# A minibinder against a Mesorhizobium DUF6074 protein

The target, a DUF6074 family protein from an unclassified Mesorhizobium: MCIPLYRQRRIVSVVAEALSSKDGEHANRFLRQTARNLLRQLVASGVAVETAEEEVRMLLYVVLGEMQRNSVGGRK

The starting binder, 71 residues long: MSPEEVEAEAEELLGISVEDMSFEDFKRGYRAIVRLKRLLASSSSSAARARYRRQIRRLEKKLFKYLIHDQ

This is the structural model for those sequences.
Amino acid sequence: MCIPLYRQRRIVSVVAEALSSKDGEHANRFLRQTARNLLRQLVASGVAVETAEEEVRMLLYVVLGEMQRNSVGGRK
Amino acid sequence: MSPEEVEAEAEELLGISVEDMSFEDFKRGYRAIVRLKRLLASSSSSAARARYRRQIRRLEKKLFKYLIHDQ
């Protein structure tokens, strides 16, 4: 499976919005489940494990950054 | 936040076992990595740069383990 930059941005927006609407344990579970699912899908598509881990890590950097921008008016 | 405060927070987070890490600790870890990368980019001290790189790598590894750790 190929994950082009444009597709990652759509996933980023959906995941960031979903995380922003969740609290505590729900956000934690969602994030962990999302990370595991993406890793599994990449490996299943033939991506080397180390590369798949880097892709998931990069996605999370962008997602967490998106959440911070979306919550500029909100306190954390 | 001063470089000393950034490094101190990074070391505190590295001292938390993955099993005891909270989602709040995870988010703190992410922010610490971002701050360390900024310090690395602006530092000319080879000793400081080496410390920042090591802290970044260790945090990245720990936070990833947190994500894939079976609940």
């Amino acid at each position: 499976m190929c994950i082009p930059l444009y597709r990652q941005r759509r996933i980023v927006s959906v995941v960031a919005e979903a995380l922003s609407s969740k609290d505590g344990e729900h956000a934690n579970r969602f994030l962990r489940q999302t990370a595991r699912n993406l890793l599994r899908q990449l490996v299943a598509s033939g991506v080397a494990v180390e590369t798949a881990e880097e892709e998931v890590r990069m996605l999370l950097y962008v997602v967490l950054g998106e959440m911070q921008r979306n919550s500029v008016g909100g306190r954390k | 936040m001063s470089p000393e405060e950034v490094e101190a927070e990074a070391e505190e987070l590295l001292g938390i076992s993955v099993e005891d890490m909270s989602f709040e600790d995870f988010k703190r870890g992410y922010r610490a990595i971002v701050r360390l990368k900024r310090l690395l980019a602006s530092s000319s001290s080879s000793a400081a740069r080496a410390r920042y790189r090591r802290q970044i790598r260790r945090l990245e590894k720990k936070l990833f383990k947190y994500l894939i750790h079976d609940q």

The site was a helical surface with a hydrophobic centre, formed by target Leu31, Ala35, Leu39, Val56, Leu60 and Leu64 and bordered by target Asn28, Arg32, Arg36, Glu53, Arg57 and Tyr61. The binder met it with Phe23, Phe26, Tyr30 and Ile33 from helix 2, and Glu60, Phe64, Tyr66, Leu67 and His69 from helix 3.

All structures were computed, and the effects of mutations were inferred from the predicted interface rather than measured. Each design was made from the baseline, the best binder so far. Residues below belong to the binder unless assigned to the target.

## The contact faces of helices 2 and 3

The first design changed phenylalanine 23 to methionine, lysine 37 to leucine and histidine 69 to serine, and was predicted to bind far worse. Phe23 had rested against target Ala27, Asn28 and Leu31, where a flexible methionine may replace a flat ring poorly. The variant could not be placed reliably, so its own contacts were unknown.

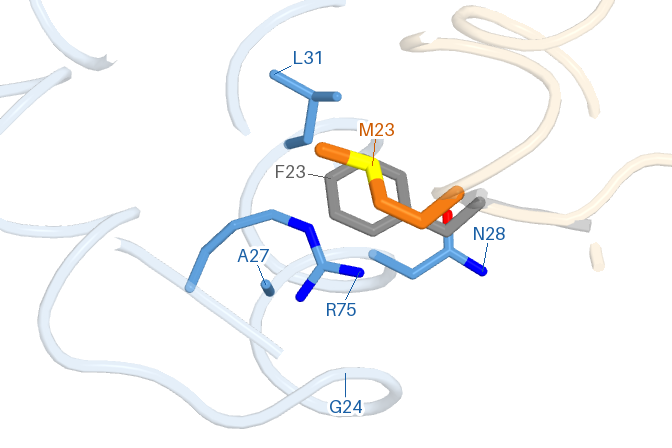
Phenylalanine 23 to methionine beside target Ala27, Asn28 and Leu31, with the old side chain gray, the new one orange and target residues blue. In every panel, a dashed line is a polar contact in that particular model; the discussion ignores those that don't recur across predictions.

Changing tyrosine 30 to tryptophan, glutamate 60 to tryptophan and isoleucine 68 to proline made predicted binding much weaker. Tyr30 had lain against target Tyr61, to which Glu60 hydrogen-bonded. No dependable complex emerged; two indoles may have crowded that tyrosine, and proline could have distorted helix 3.

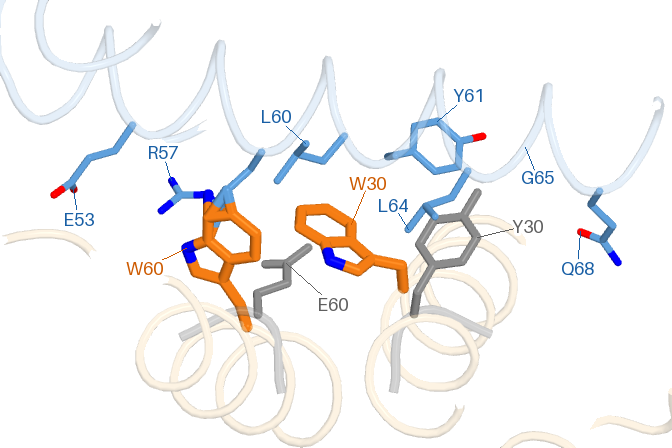
Tyrosine 30 to tryptophan and glutamate 60 to tryptophan, around target Arg57, Tyr61 and Leu64.

Next came phenylalanine 64 to arginine, leucine 67 to isoleucine and aspartate 70 to methionine, together predicted to be strongly deleterious. Phe64 had covered target Leu39, Glu53 and Val56, and Leu67 target Leu31, Ala35 and Leu60. A charge and a differently branched side chain might both fit this largely nonpolar surface badly, though the new arrangement was uncertain.

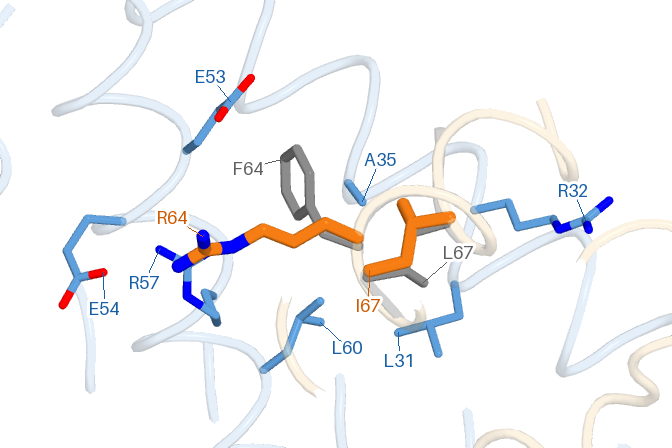
Leucine 67 to isoleucine and phenylalanine 64 to arginine, laid onto the baseline pose near target Leu31, Ala35 and Glu53.

With lysine 27 to aspartate, tyrosine 30 to alanine and tyrosine 66 to glutamine, predicted binding was far weaker. Tyr66 had hydrogen-bonded to target Asn28 and leaned on target Arg32, whereas Lys27 had no consistent partner. Removing two contacting rings at once may explain why the binder found no clear position.

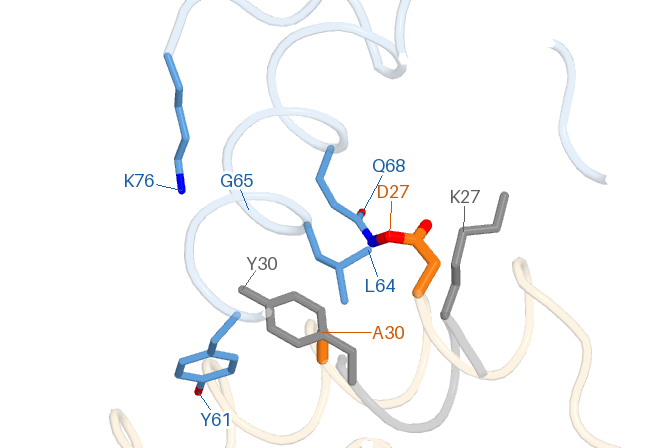
Tyrosine 30 to alanine and lysine 27 to aspartate, with target Tyr61, Leu64 and Gln68.

A design pairing leucine 67 to glutamine with isoleucine 68 to tyrosine was predicted to bind much worse. Ile68 had only grazed target Arg36 and Leu39, but Leu67 had sat in the hydrophobic centre. Burying an amide there would probably be costly, although there was no trustworthy model to check.

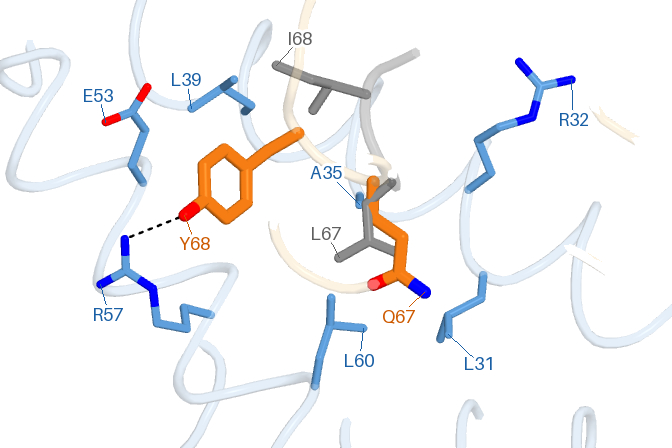
Leucine 67 to glutamine and isoleucine 68 to tyrosine, among target Leu31, Ala35, Leu39 and Leu60.

The combination of phenylalanine 23 to glutamine, phenylalanine 26 to tryptophan and glutamate 60 to aspartate was predicted to be highly deleterious. Both phenylalanines had touched target Leu31, with Phe26 also reaching target Leu64. The new geometry was unresolved, but that shared packing may have suffered, and aspartate may have fallen short of target Tyr61.

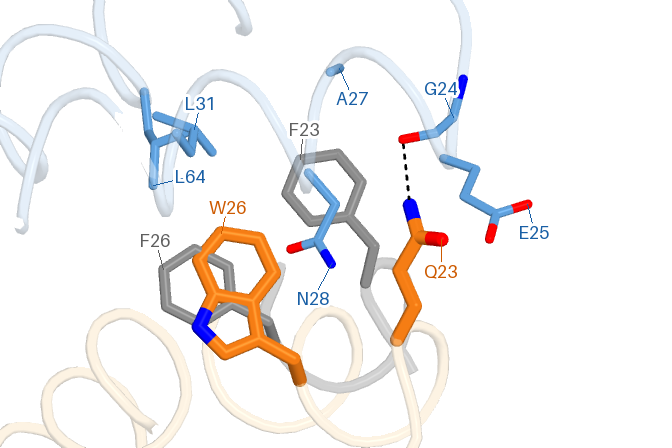
Phenylalanine 23 to glutamine and phenylalanine 26 to tryptophan, facing target Asn28, Leu31 and Leu64.

Mutating glutamate 24 to aspartate, lysine 37 to tyrosine and leucine 67 to tryptophan greatly weakened predicted binding. Of the three original residues, only Leu67 had made substantial contact. The binder's placement became doubtful, perhaps because an indole was too large for the space between target Leu31 and Leu60.

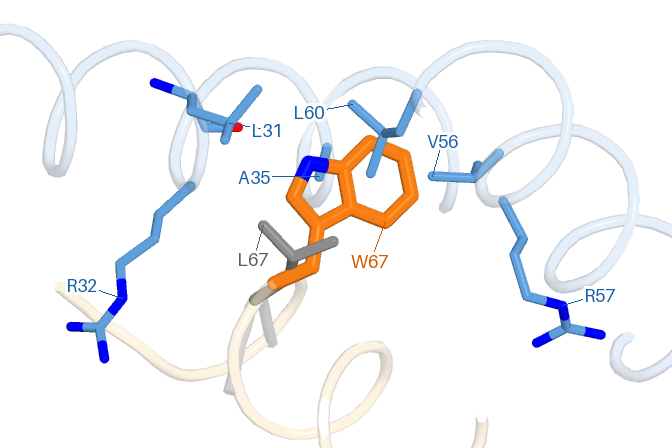
Leucine 67 to tryptophan, superimposed on the baseline pose among target Leu31, Ala35 and Leu60.

## The hydrophobic centre and its polar rim

The design carrying glutamate 60 to isoleucine, isoleucine 68 to valine and glutamine 71 to methionine was predicted to bind worse. Glu60 had lain along target Arg57 while hydrogen-bonding to target Tyr61, a bond that an isoleucine side chain cannot make. The other two positions had been marginal contacts, but without a reliable complex the cause stayed open.

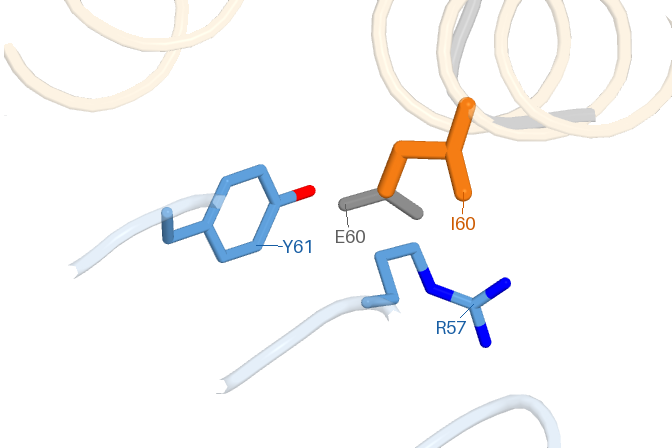
Glutamate 60 to isoleucine, laid onto the baseline pose beside target Arg57 and Tyr61.

Lysine 37 to leucine, phenylalanine 64 to tyrosine and glutamine 71 to tyrosine together gave far weaker predicted binding. An added hydroxyl may have been unwelcome near target Leu39 and Val56, or the light touch of Lys37 on target Tyr61 may have mattered. The model was too uncertain to distinguish these.

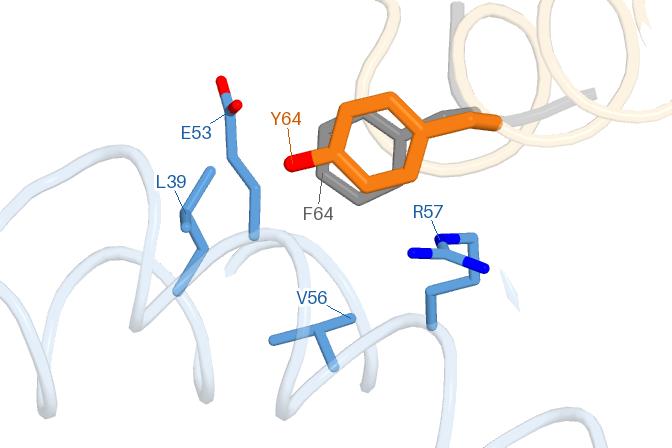
Phenylalanine 64 to tyrosine, with target Leu39, Glu53, Val56 and Arg57.

Another design combined phenylalanine 23 to serine, tyrosine 30 to phenylalanine and tyrosine 66 to phenylalanine, and was predicted to bind far worse. It had no well-defined binding mode. Serine offered little to replace the ring against target Leu31, which seems a plausible cause, though two tyrosine hydroxyls also disappeared from the interface.

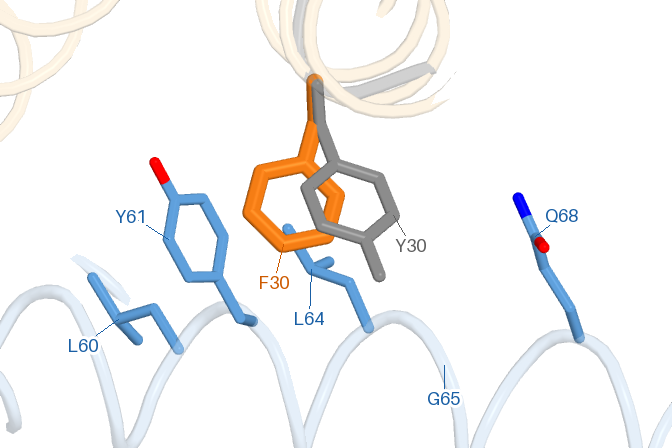
Tyrosine 30 to phenylalanine, overlaid on the baseline pose near target Leu60, Tyr61 and Leu64.

Lysine 27 to arginine, leucine 67 to glutamine and aspartate 70 to asparagine were jointly predicted to be very deleterious. Lys27 and the loop residue Asp70 had made little contact. Although the complex was poorly determined, suspicion again fell on a polar group facing the target's central leucines.

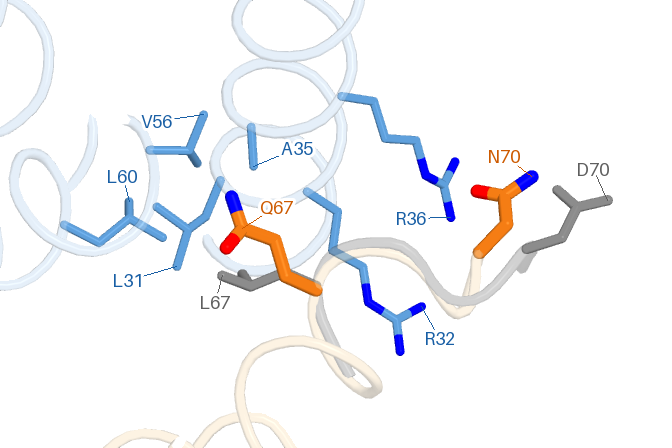
Leucine 67 to glutamine and aspartate 70 to asparagine, placed on the baseline pose with target Leu31, Arg32, Arg36 and Leu60.

When tyrosine 30 to methionine accompanied leucine 67 to glutamine, predicted binding was much weaker. This altered contacts with target Tyr61 and Leu64 as well as the centre, and left no convincing fit. The glutamine had now fared badly with different companions, suggesting that position 67 needed a hydrocarbon side chain.

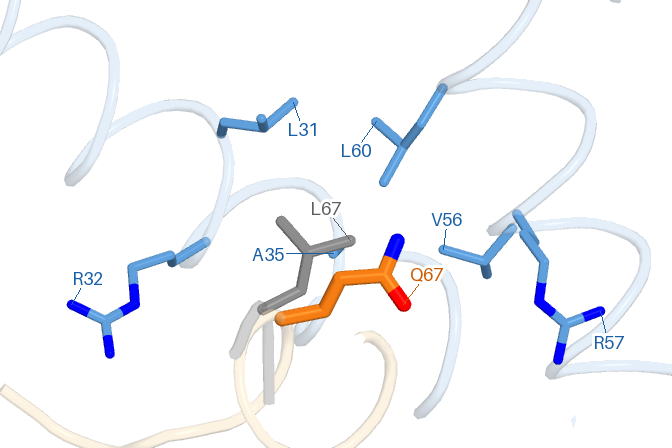
Leucine 67 to glutamine, surrounded by target Leu31, Ala35, Val56 and Leu60.

A binder with glutamate 24 to glutamine, lysine 37 to phenylalanine and isoleucine 68 to glutamate was predicted to bind much worse. The old contacts were too slight to explain this, and the new ones could not be assigned. One possibility is that a carboxylate at 68 sat poorly near target Leu39 and the acidic target Glu53.

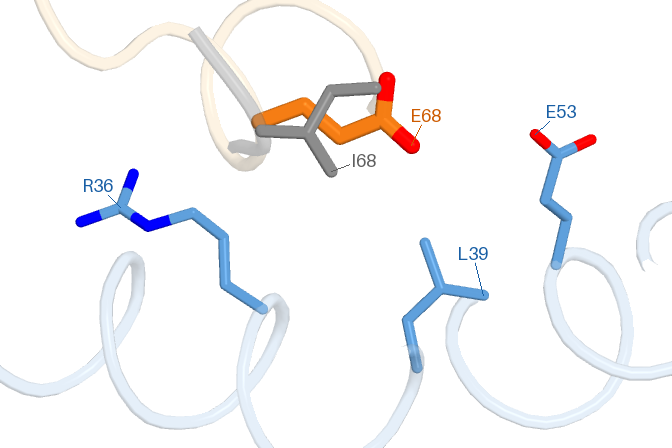
Isoleucine 68 to glutamate, near target Arg36, Leu39 and Glu53.

## The end of helix 3 and the tail

Changing tyrosine 66 to tryptophan, histidine 69 to tyrosine and aspartate 70 to histidine was predicted to be strongly deleterious. This stretch had hydrogen-bonded to target Asn28 and made backbone hydrogen bonds with target Arg32 and Arg36. Removing a negative charge near those arginines may have hurt, but the ambiguous structure singled out no mutation.

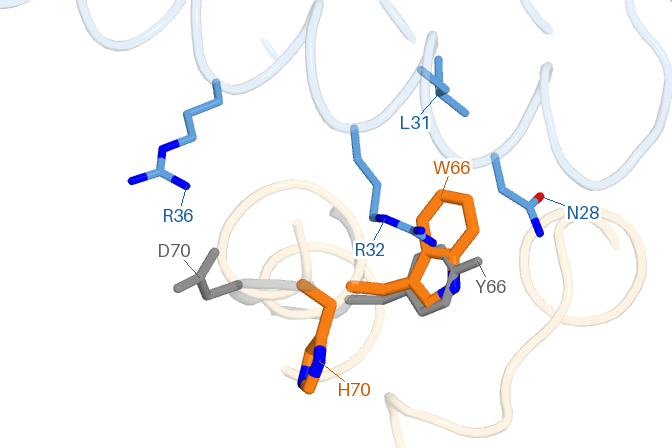
Tyrosine 66 to tryptophan and aspartate 70 to histidine, beside target Asn28, Arg32 and Arg36.

Phenylalanine 64 to arginine with aspartate 70 to glutamine left predicted binding far weaker. No secure placement was found. Arginine would bring a charge to target Leu39 and Val56, close to target Arg57, although the tail had also lost its acidic side chain again.

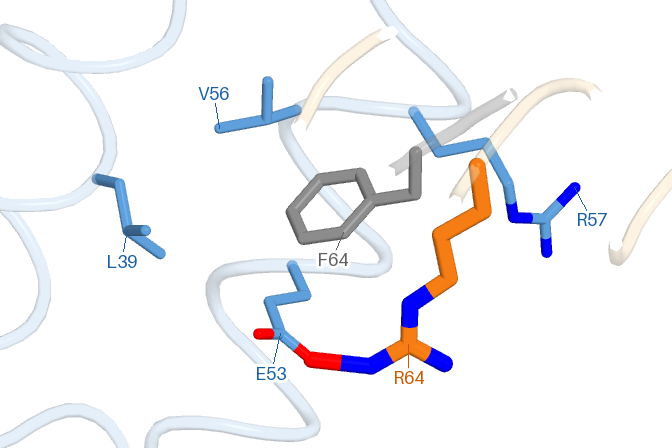
Phenylalanine 64 to arginine, facing target Leu39, Glu53, Val56 and Arg57.

Lysine 27 to arginine, glutamate 60 to asparagine and glutamine 71 to methionine were together predicted to be about neutral. Arg27 reached target Met67, and His69 gained a hydrogen bond to target Arg32. Asn60 kept the bond to target Tyr61 but lost contact with target Arg57, while Met71 had no regular partner. Gains and losses may have cancelled, and the starting binder remained the baseline.

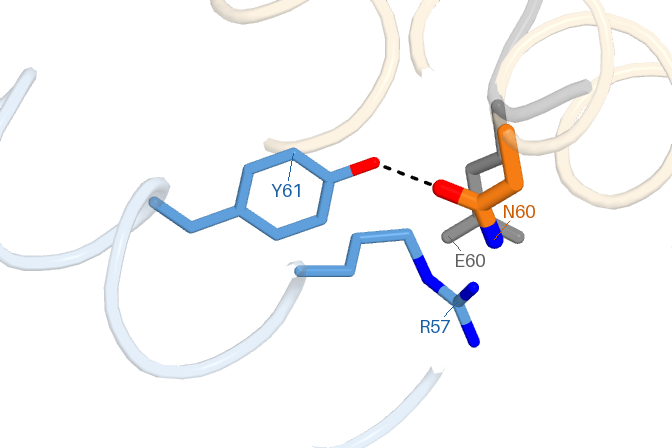
Glutamate 60 to asparagine, with target Arg57 and Tyr61.

## Aromatic positions around the site

The design with phenylalanine 23 to tyrosine and histidine 69 to tyrosine was predicted to bind better. Tyr23 lay against target Gly24, Ala27 and Asn28, and Tyr69 hydrogen-bonded to target Glu53. Leu67 took over the backbone bond to target Arg36 and lost contact with target Ala35, while Ile68 settled against target Ala35 and Leu39. Rings with polar tips may suit these edges of the site, though neither mutation was tested alone. Both entered the baseline.

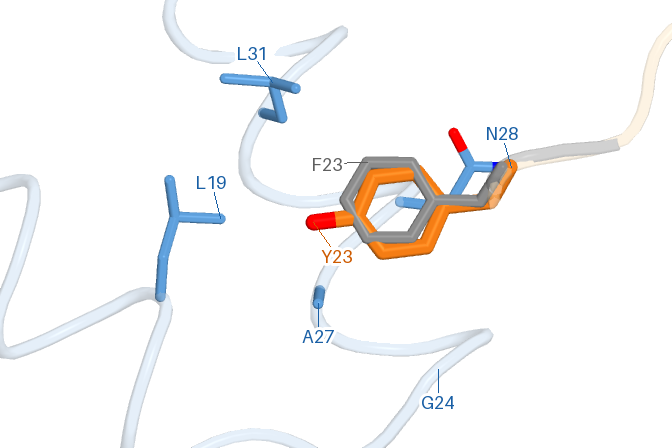
Phenylalanine 23 to tyrosine, beside target Gly24, Ala27, Asn28 and Leu31.

On that background, tyrosine 30 to leucine, isoleucine 33 to alanine and isoleucine 68 to phenylalanine made predicted binding much stronger. Leu30 reached target Leu60 as well as target Tyr61 and Leu64, Ala33 still touched target Tyr61, and Phe68 met target Arg36 and Leu39. Val34 and Lys37 now engaged target Tyr61, and Lys27 target Leu64, suggesting that smaller side chains let helix 2 sit closer.

Some contacts went: Phe26 left target Leu64, Tyr69 lost its bond to target Glu53, and Asp70 lost a salt bridge with target Arg32. All three mutations were carried forward.

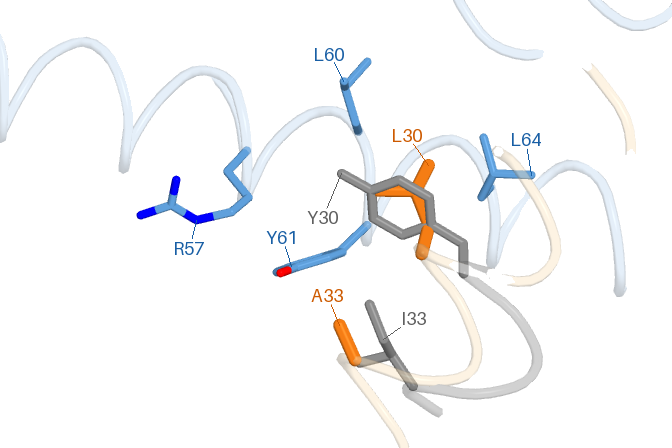
Tyrosine 30 to leucine and isoleucine 33 to alanine, against target Leu60, Tyr61 and Leu64.

Adding lysine 27 to methionine, valine 34 to alanine and tyrosine 66 to tryptophan was predicted to be beneficial. Position 27 moved from target Leu64 to target Met67, and Ala34 stayed against target Tyr61. Trp66 lay on target Arg32 without the tyrosine's hydrogen bonds. Phe68 gained target Ala35, Glu53 and Val56, and Glu60 was no longer near the like-charged target Glu54, although Tyr23 left target Gly24 and Phe64 left target Glu53.

Better nonpolar packing and less repulsion may have outweighed the losses, and all three mutations were kept. Trp66 and Tyr69 had earlier fared badly alongside His70, so a poor combination can contain useful or tolerated residues.

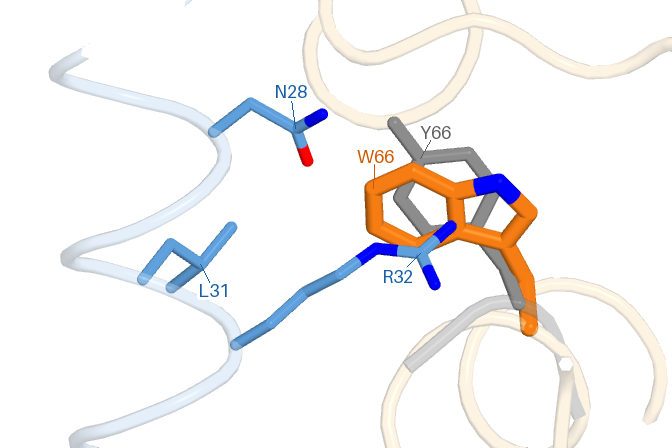
Tyrosine 66 to tryptophan, with target Asn28, Leu31 and Arg32.

## The whole interface

That design was the best overall, and was predicted to bind far better than the start: MSPEEVEAEAEELLGISVEDMSYEDFMRGLRAAARLKRLLASSSSSAARARYRRQIRRLEKKLFKWLFYDQ

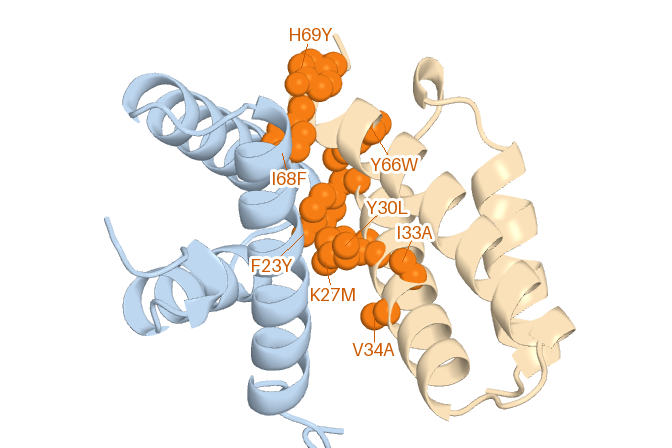
The final complex, with the target pale blue, the binder pale orange and side chains that differ from the start as orange spheres.

The predictions favored a hydrophobic core on helix 3, with Leu67 against target Leu31 and Ala35, Phe68 over target Leu39 and Val56, and Phe64 beside target Arg57. On helix 2 they favored rings at 23 and 26 near target Leu31, methionine at 27 against target Met67, and leucine at 30 with alanines at 33 and 34 around target Tyr61.

At the rim, they favored a hydrogen-bonding residue at 60 for target Tyr61, with glutamate also forming a salt bridge to target Arg57, and a broad ring at 66 against target Arg32. In the final model Tyr69 again hydrogen-bonded to target Glu53, and Asp70 paired with target Arg32.

The predictions argued against glutamine, isoleucine or tryptophan at 67, arginine or tyrosine at 64, proline or glutamate at 68, nonaromatic residues at 23, hydrophobic residues at 60, and replacing Lys37 or Asp70. Because every mutation came with others, these preferences are inferences from combinations. Overall, the predictions favored closely fitted nonpolar side chains in the centre, with aromatic and acidic partners for the target's polar border.